User: The target is a SufE family protein from Raoultibacter.

Target sequence: MSEPAPTIDEEQRAIVEEFEELGDAFAQYTYLLELSARLPAMNDSEKESCVLVDGCQSQVWLAVTANDDGTMSVRGDSDTLIVRGVLFLIVRLLDGRMPAEVASTPLSFLEETDLKSAFSDERIAGFASICATIRTLSKTIADSQGDDRQ

Starting minibinder: GPEKFLRMIFGHKIKIAGIPNEELIKKYYKKQQKVFRKSLKKGEKLAFELLDKLELLTSKIARLKKKKSPKELRKEIIKEFEKIIKEIEEKIAQ

The predicted pose of the binder on its target:
Amino acid sequence: MSEPAPTIDEEQRAIVEEFEELGDAFAQYTYLLELSARLPAMNDSEKESCVLVDGCQSQVWLAVTANDDGTMSVRGDSDTLIVRGVLFLIVRLLDGRMPAEVASTPLSFLEETDLKSAFSDERIAGFASICATIRTLSKTIADSQGDDRQ
Amino acid sequence: GPEKFLRMIFGHKIKIAGIPNEELIKKYYKKQQKVFRKSLKKGEKLAFELLDKLELLTSKIARLKKKKSPKELRKEIIKEFEKIIKEIEEKIAQ
Repeated sequence: MSEPAPTIDEEQRAIVEEFEELGDAFAQYTYLLELSARLPAMNDSEKESCVLVDGCQSQVWLAVTANDDGTMSVRGDSDTLIVRGVLFLIVRLLDGRMPAEVASTPLSFLEETDLKSAFSDERIAGFASICATIRTLSKTIADSQGDDRQ
Repeated sequence: GPEKFLRMIFGHKIKIAGIPNEELIKKYYKKQQKVFRKSLKKGEKLAFELLDKLELLTSKIARLKKKKSPKELRKEIIKEFEKIIKEIEEKIAQ
């Protein structure tokens, strides 16, 4: 009997623990820059169909779509490395989840690490805008699934 | 160490902008490294402010690349880089 997959909250705790083990804010910032290379890049055609997130100092593209099995797909890109690193973690947390879980679960991992001291208030507000955009899109998907007759 | 950020961010700017003059690349990298070390001595927060401003420059370069010739883009990059450095140096002096 397999163990159930971790919840978004459990995976966030794991991410915070990973960051705490790295050391100070500089080590954590460096890790984000390394993660940025692991985020798949979007081409120009893909970006044309994305949501461009409002309230970010960088350009941030999001693609949030429903899968045939009722889960949701989350992909993202940005023109700055640090945001690509944060998007990598957001995708790790949210891609393949049920829309209802995504819509109901705040992402708090940045606030729970030393990275909060590395970012301006404007940067933090931009990350909040990314998360809010995804939650709004996931709620729309969840509501449409509740209304859908098979 | 702390200078690893500068290499990673600097390399990304090079990729975004194309390949500018090698002498200019070396000049800007040395200036960036020197100002980062001074900002860190002044305080961790100022050092992160420099890193953030340099990252935001890469976003500006990416947007301008679609609108400007390579020569115009290079002039804008130099102008914005020098503005960032001046702002940080003024804070170091305070």

All structures and binding outcomes here are computational predictions, and none has been measured. What does Q33L do in the binder?

Expert: Q33, on binder helix 2, has no stable contact with the target. Predicted affinity increases with Q33L, which becomes the parent. The leucine makes no stable contact either, although binder D52 now packs against target R123. The effect may be indirect, perhaps through the binder's own fold.

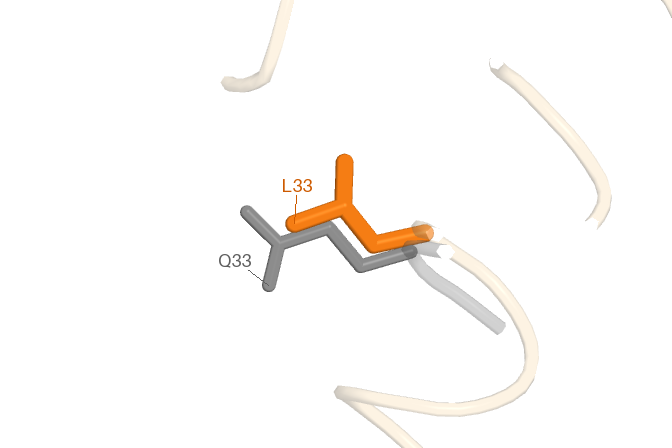
Q33L is shown with the old side chain gray and the new one orange; target residues, blue in close-ups, are too distant to appear. These views use one predicted model apiece and draw its polar contacts as dashes; the text counts only contacts that most of the models share.

User: What about L6V?

Expert: L6, on binder helix 1, does not consistently touch the target. The mutant ranks lower, so the parent stays. Valine adds no contact, while binder F36 and D52 lose their packing against target F26 and R123, respectively. A beta-branched residue may support this helix less well.

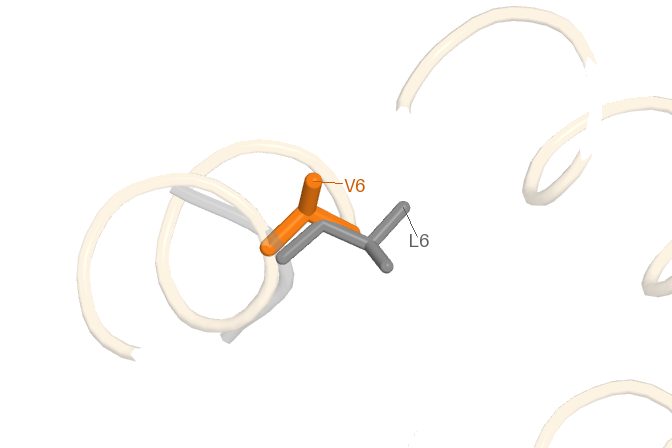
L6V is shown, with no target residue near enough to draw.

User: How does I9E/L51N fare?

Expert: Binder I9, on helix 1, rests against target L33, and L51, on helix 3, against target Y29. The pair brings a large predicted loss and is dropped. E9 still meets target L33, and N51 hydrogen-bonds to Y29. Burying polar groups on this hydrophobic patch probably costs more than the bond returns, though neither substitution can be blamed alone.

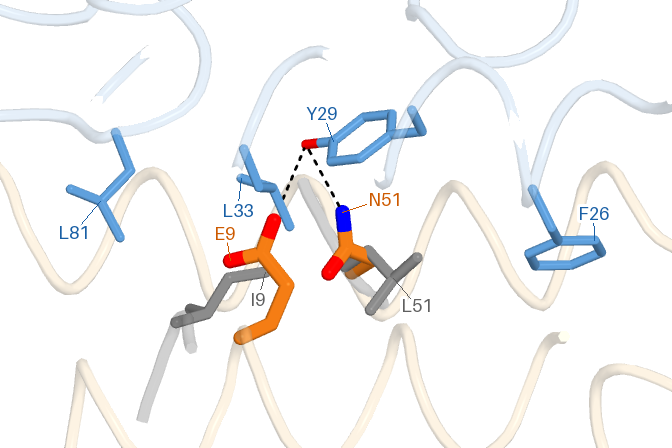
I9E/L51N is shown with target F26, Y29, L33 and L81.

User: And H12N?

Expert: H12, on binder helix 1, packs against target L81. Predicted affinity decreases, so histidine stays. N12 has no lasting target contact, and binder A62 loses target D79. Asparagine may be too short to cover L81.

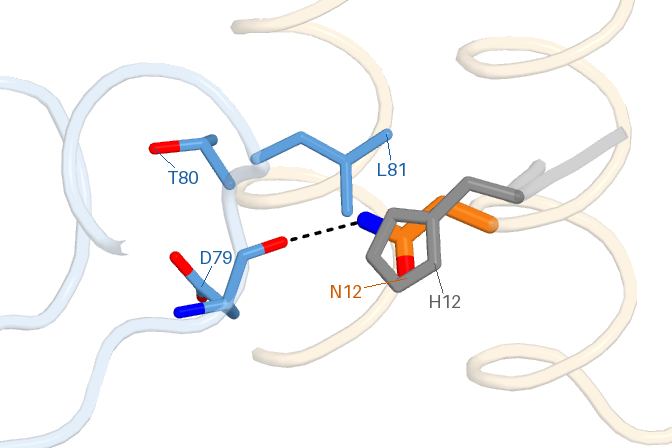
H12N appears beside target D79, T80 and L81.

User: What happens with E44A?

Expert: E44, on binder helix 3, touches target F26 and lies near the like-charged target D24. The mutant ranks about level with the parent, which is retained. Alanine still touches F26 and removes the charge, suggesting that the repulsion costs little.

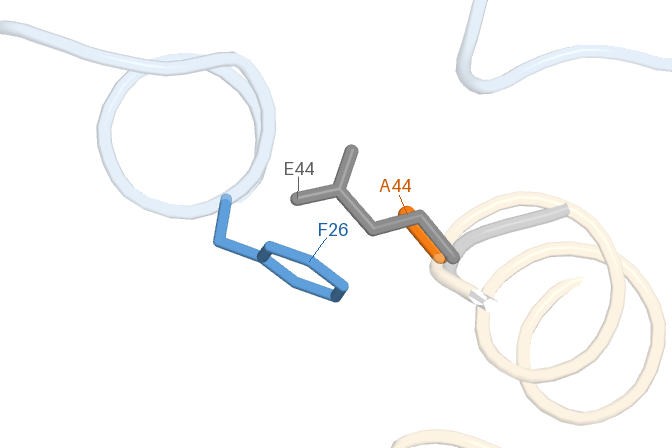
E44A is drawn with target F26.

User: What does K4N/L51M do?

Expert: K4, on binder helix 1, lies against target T30 and forms a salt bridge with target E34, while binder L51 contacts target Y29. This pair is expected to reduce affinity and is not kept. N4 loses both contacts, whereas M51 still meets Y29. The missing bridge is a plausible cause, but methionine could also contribute.

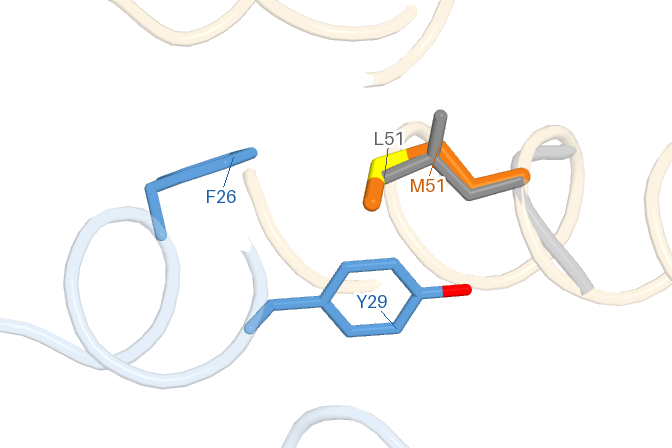
The L51M substitution is shown with target F26 and Y29.

User: How about I9Y/E55S?

Expert: Binder I9 touches target L33. E55, on binder helix 3, nestles against target T80, L81 and I82, hydrogen-bonding to the backbone of the latter two. The mutant is far inferior by the score and is discarded. Y9 keeps the L33 contact, but S55 only grazes target T80, I82 and R123. Serine probably cannot reach the backbone as glutamate does, although the bulky tyrosine may share responsibility.

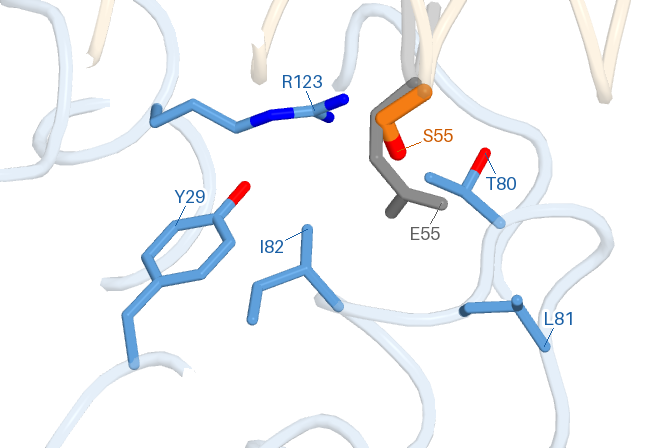
E55S is shown among target Y29, T80, L81, I82 and R123.

User: What comes of F5Q/F48V?

Expert: F5, on binder helix 1, contacts target F26 and Y29. F48, on helix 3, covers those two plus target A25 and A118. Predicted affinity is essentially unchanged, and the parent stays. V48 keeps the same partners, while Q5 meets target F26, T30 and L33 and hydrogen-bonds to T30. Neither ring appears essential, though opposing effects could be cancelling.

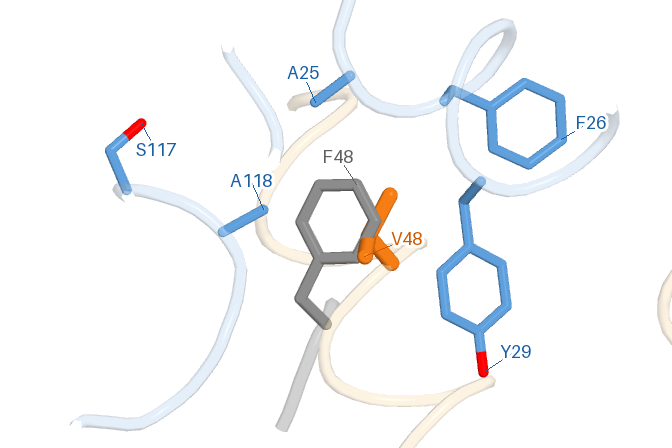
F48V appears with target A25, F26, Y29, S117 and A118.

User: And L51W/S59Y?

Expert: On binder helix 3, L51 meets target Y29, while S59 touches target S58 and hydrogen-bonds to target D79. Predicted affinity decreases sharply, so neither substitution is kept. W51 hydrogen-bonds to Y29 and reaches target L33, and Y59 lies against target D79 and T80 without serine's bond. Binder E55, A62 and R63 all lose packing, which suggests that the added bulk displaces the helix.

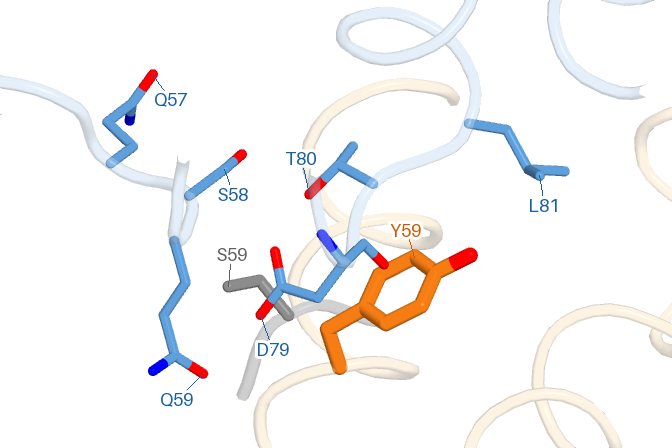
S59Y is shown with target Q57, S58, Q59, D79, T80 and L81.

User: What does H12R change?

Expert: The parent's H12 leans on target L81. This mutant ranks about the same and is not adopted. R12 keeps that contact and hydrogen-bonds to the backbone of target S78 and D79, but it also approaches the positively charged target R84. Repulsion may offset the new bonds.

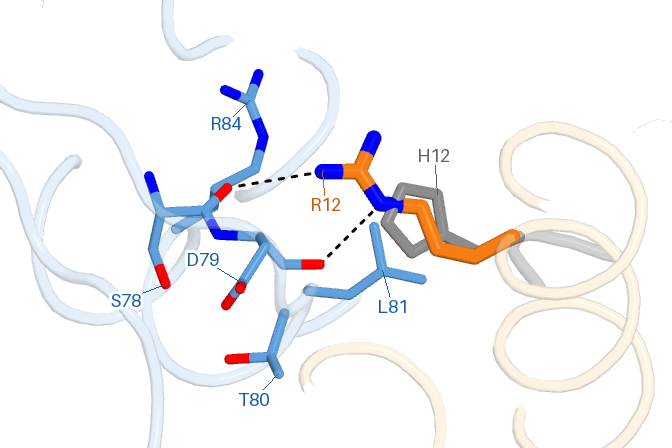
H12R is drawn with target S78, D79, T80, L81 and R84.

User: And H12F at the same position?

Expert: Again the starting contact is binder H12 against target L81. H12F is expected to reduce affinity greatly, so histidine remains. Phenylalanine still touches L81, so the contacts do not readily explain the loss. Taken with asparagine and arginine, it hints that this position needs both reach and polarity.

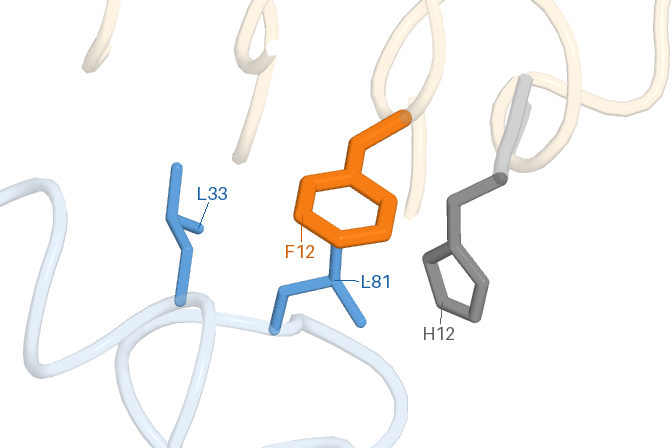
H12F is shown near target L33 and L81, with the old binder laid onto the new pose.

User: How does K4R/F5A compare?

Expert: Binder K4 contacts target T30 and pairs with target E34, and binder F5 sits against target F26 and Y29. The result is a predicted gain, and this mutant becomes the parent. R4 preserves lysine's contacts, while A5 touches only Y29. Binder P2 and L51 now reach F26 as binder F36 leaves it, and binder E55 gains a salt bridge to target R123 while losing its packing on L81. A smaller residue at position 5 may let the helices settle differently, but this pair alone cannot assign the credit.

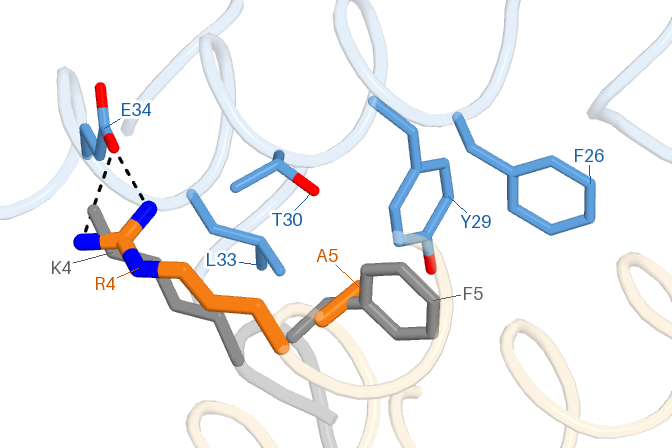
K4R/F5A is shown with target F26, Y29, T30, L33 and E34.

User: What if R4K restores the lysine?

Expert: Binder R4 packs against target T30 and E34, with a salt bridge to the latter. Predicted affinity holds about steady, and the parent keeps arginine. K4 retains the T30 contact and the bridge. Either positive residue seems to serve, which points to F5A as the main source of the preceding gain.

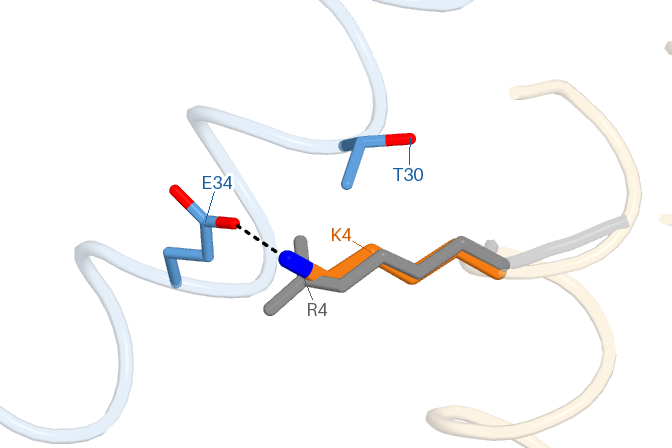
R4K appears beside target T30 and E34.

User: What about E55K?

Expert: Binder E55 touches target T80 and I82, hydrogen-bonds to the backbone of target L81 and I82, and pairs with target R123. The mutant ranks far lower and is rejected. Its binding arrangement cannot be predicted reliably, so no new contacts can be described. Lysine's side chain cannot accept those hydrogen bonds and would face a like charge at R123, a likely explanation that also fits the loss with I9Y/E55S.

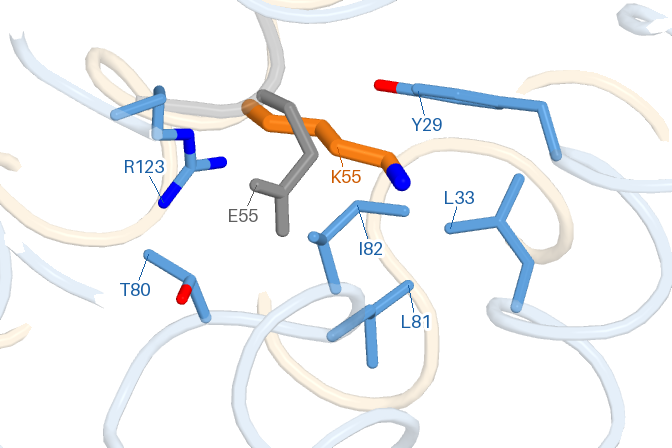
E55K is laid onto the earlier design's pose, with target Y29, L33, T80, L81, I82 and R123.

User: What does E3M do?

Expert: E3, on binder helix 1, has no persistent target contact. The mutant is comparable by the score, and the parent stays. M3 does not engage the target either, which probably explains the neutral result despite some shifted contacts elsewhere.

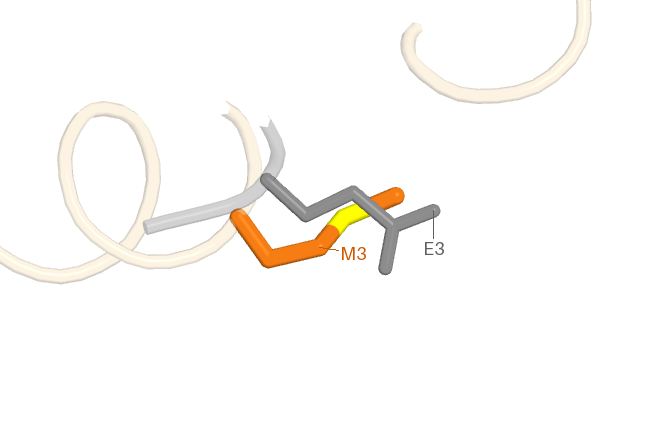
E3M is shown, with no target residue close enough to include.

User: Which design is best overall, and what does this target want from a binder?

Expert: The best carries K4R/F5A/Q33L. It ranks far higher than the start, and its interface is predicted with confidence.

Final sequence: GPERALRMIFGHKIKIAGIPNEELIKKYYKKQLKVFRKSLKKGEKLAFELLDKLELLTSKIARLKKKKSPKELRKEIIKEFEKIIKEIEEKIAQ

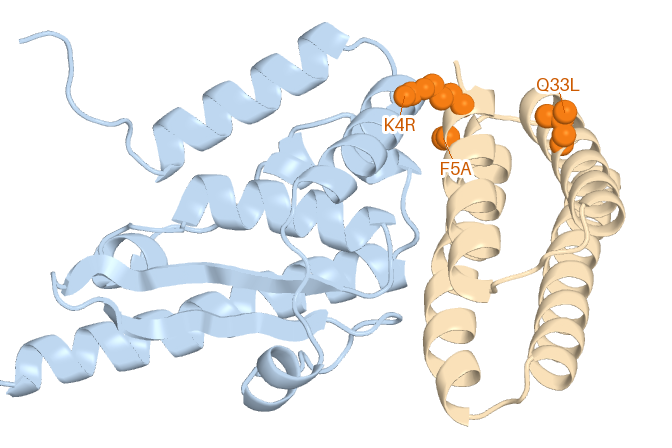
The whole final complex shows the target in pale blue and the binder in pale orange, with side chains that differ from the start as orange spheres.

The predictions favor nonpolar coverage of target F26, Y29 and L33, supplied by binder residues including M8, I9, F48 and L51. Small alanine appears preferable to phenylalanine at binder position 5, and valine is tolerated at 48, at least alongside F5Q. Away from the interface, leucine is favored at binder positions 6 and 33.

Around that patch, they favor well-matched polar residues. The clearest is glutamate at binder position 55, which engages the backbone of target L81 and I82 and the charge of R123. The preferred designs also have arginine or lysine at position 4 facing target E34, histidine or arginine at 12 against target L81, and a small serine at 59 bonding to target D79.

They disfavor reversing the charge at binder position 55 and placing asparagine or phenylalanine at 12. On the less direct evidence of paired substitutions, they also argue against shortening residue 55, removing the charge at 4, making 9 and 51 polar together, or crowding 51 and 59 with large aromatic rings.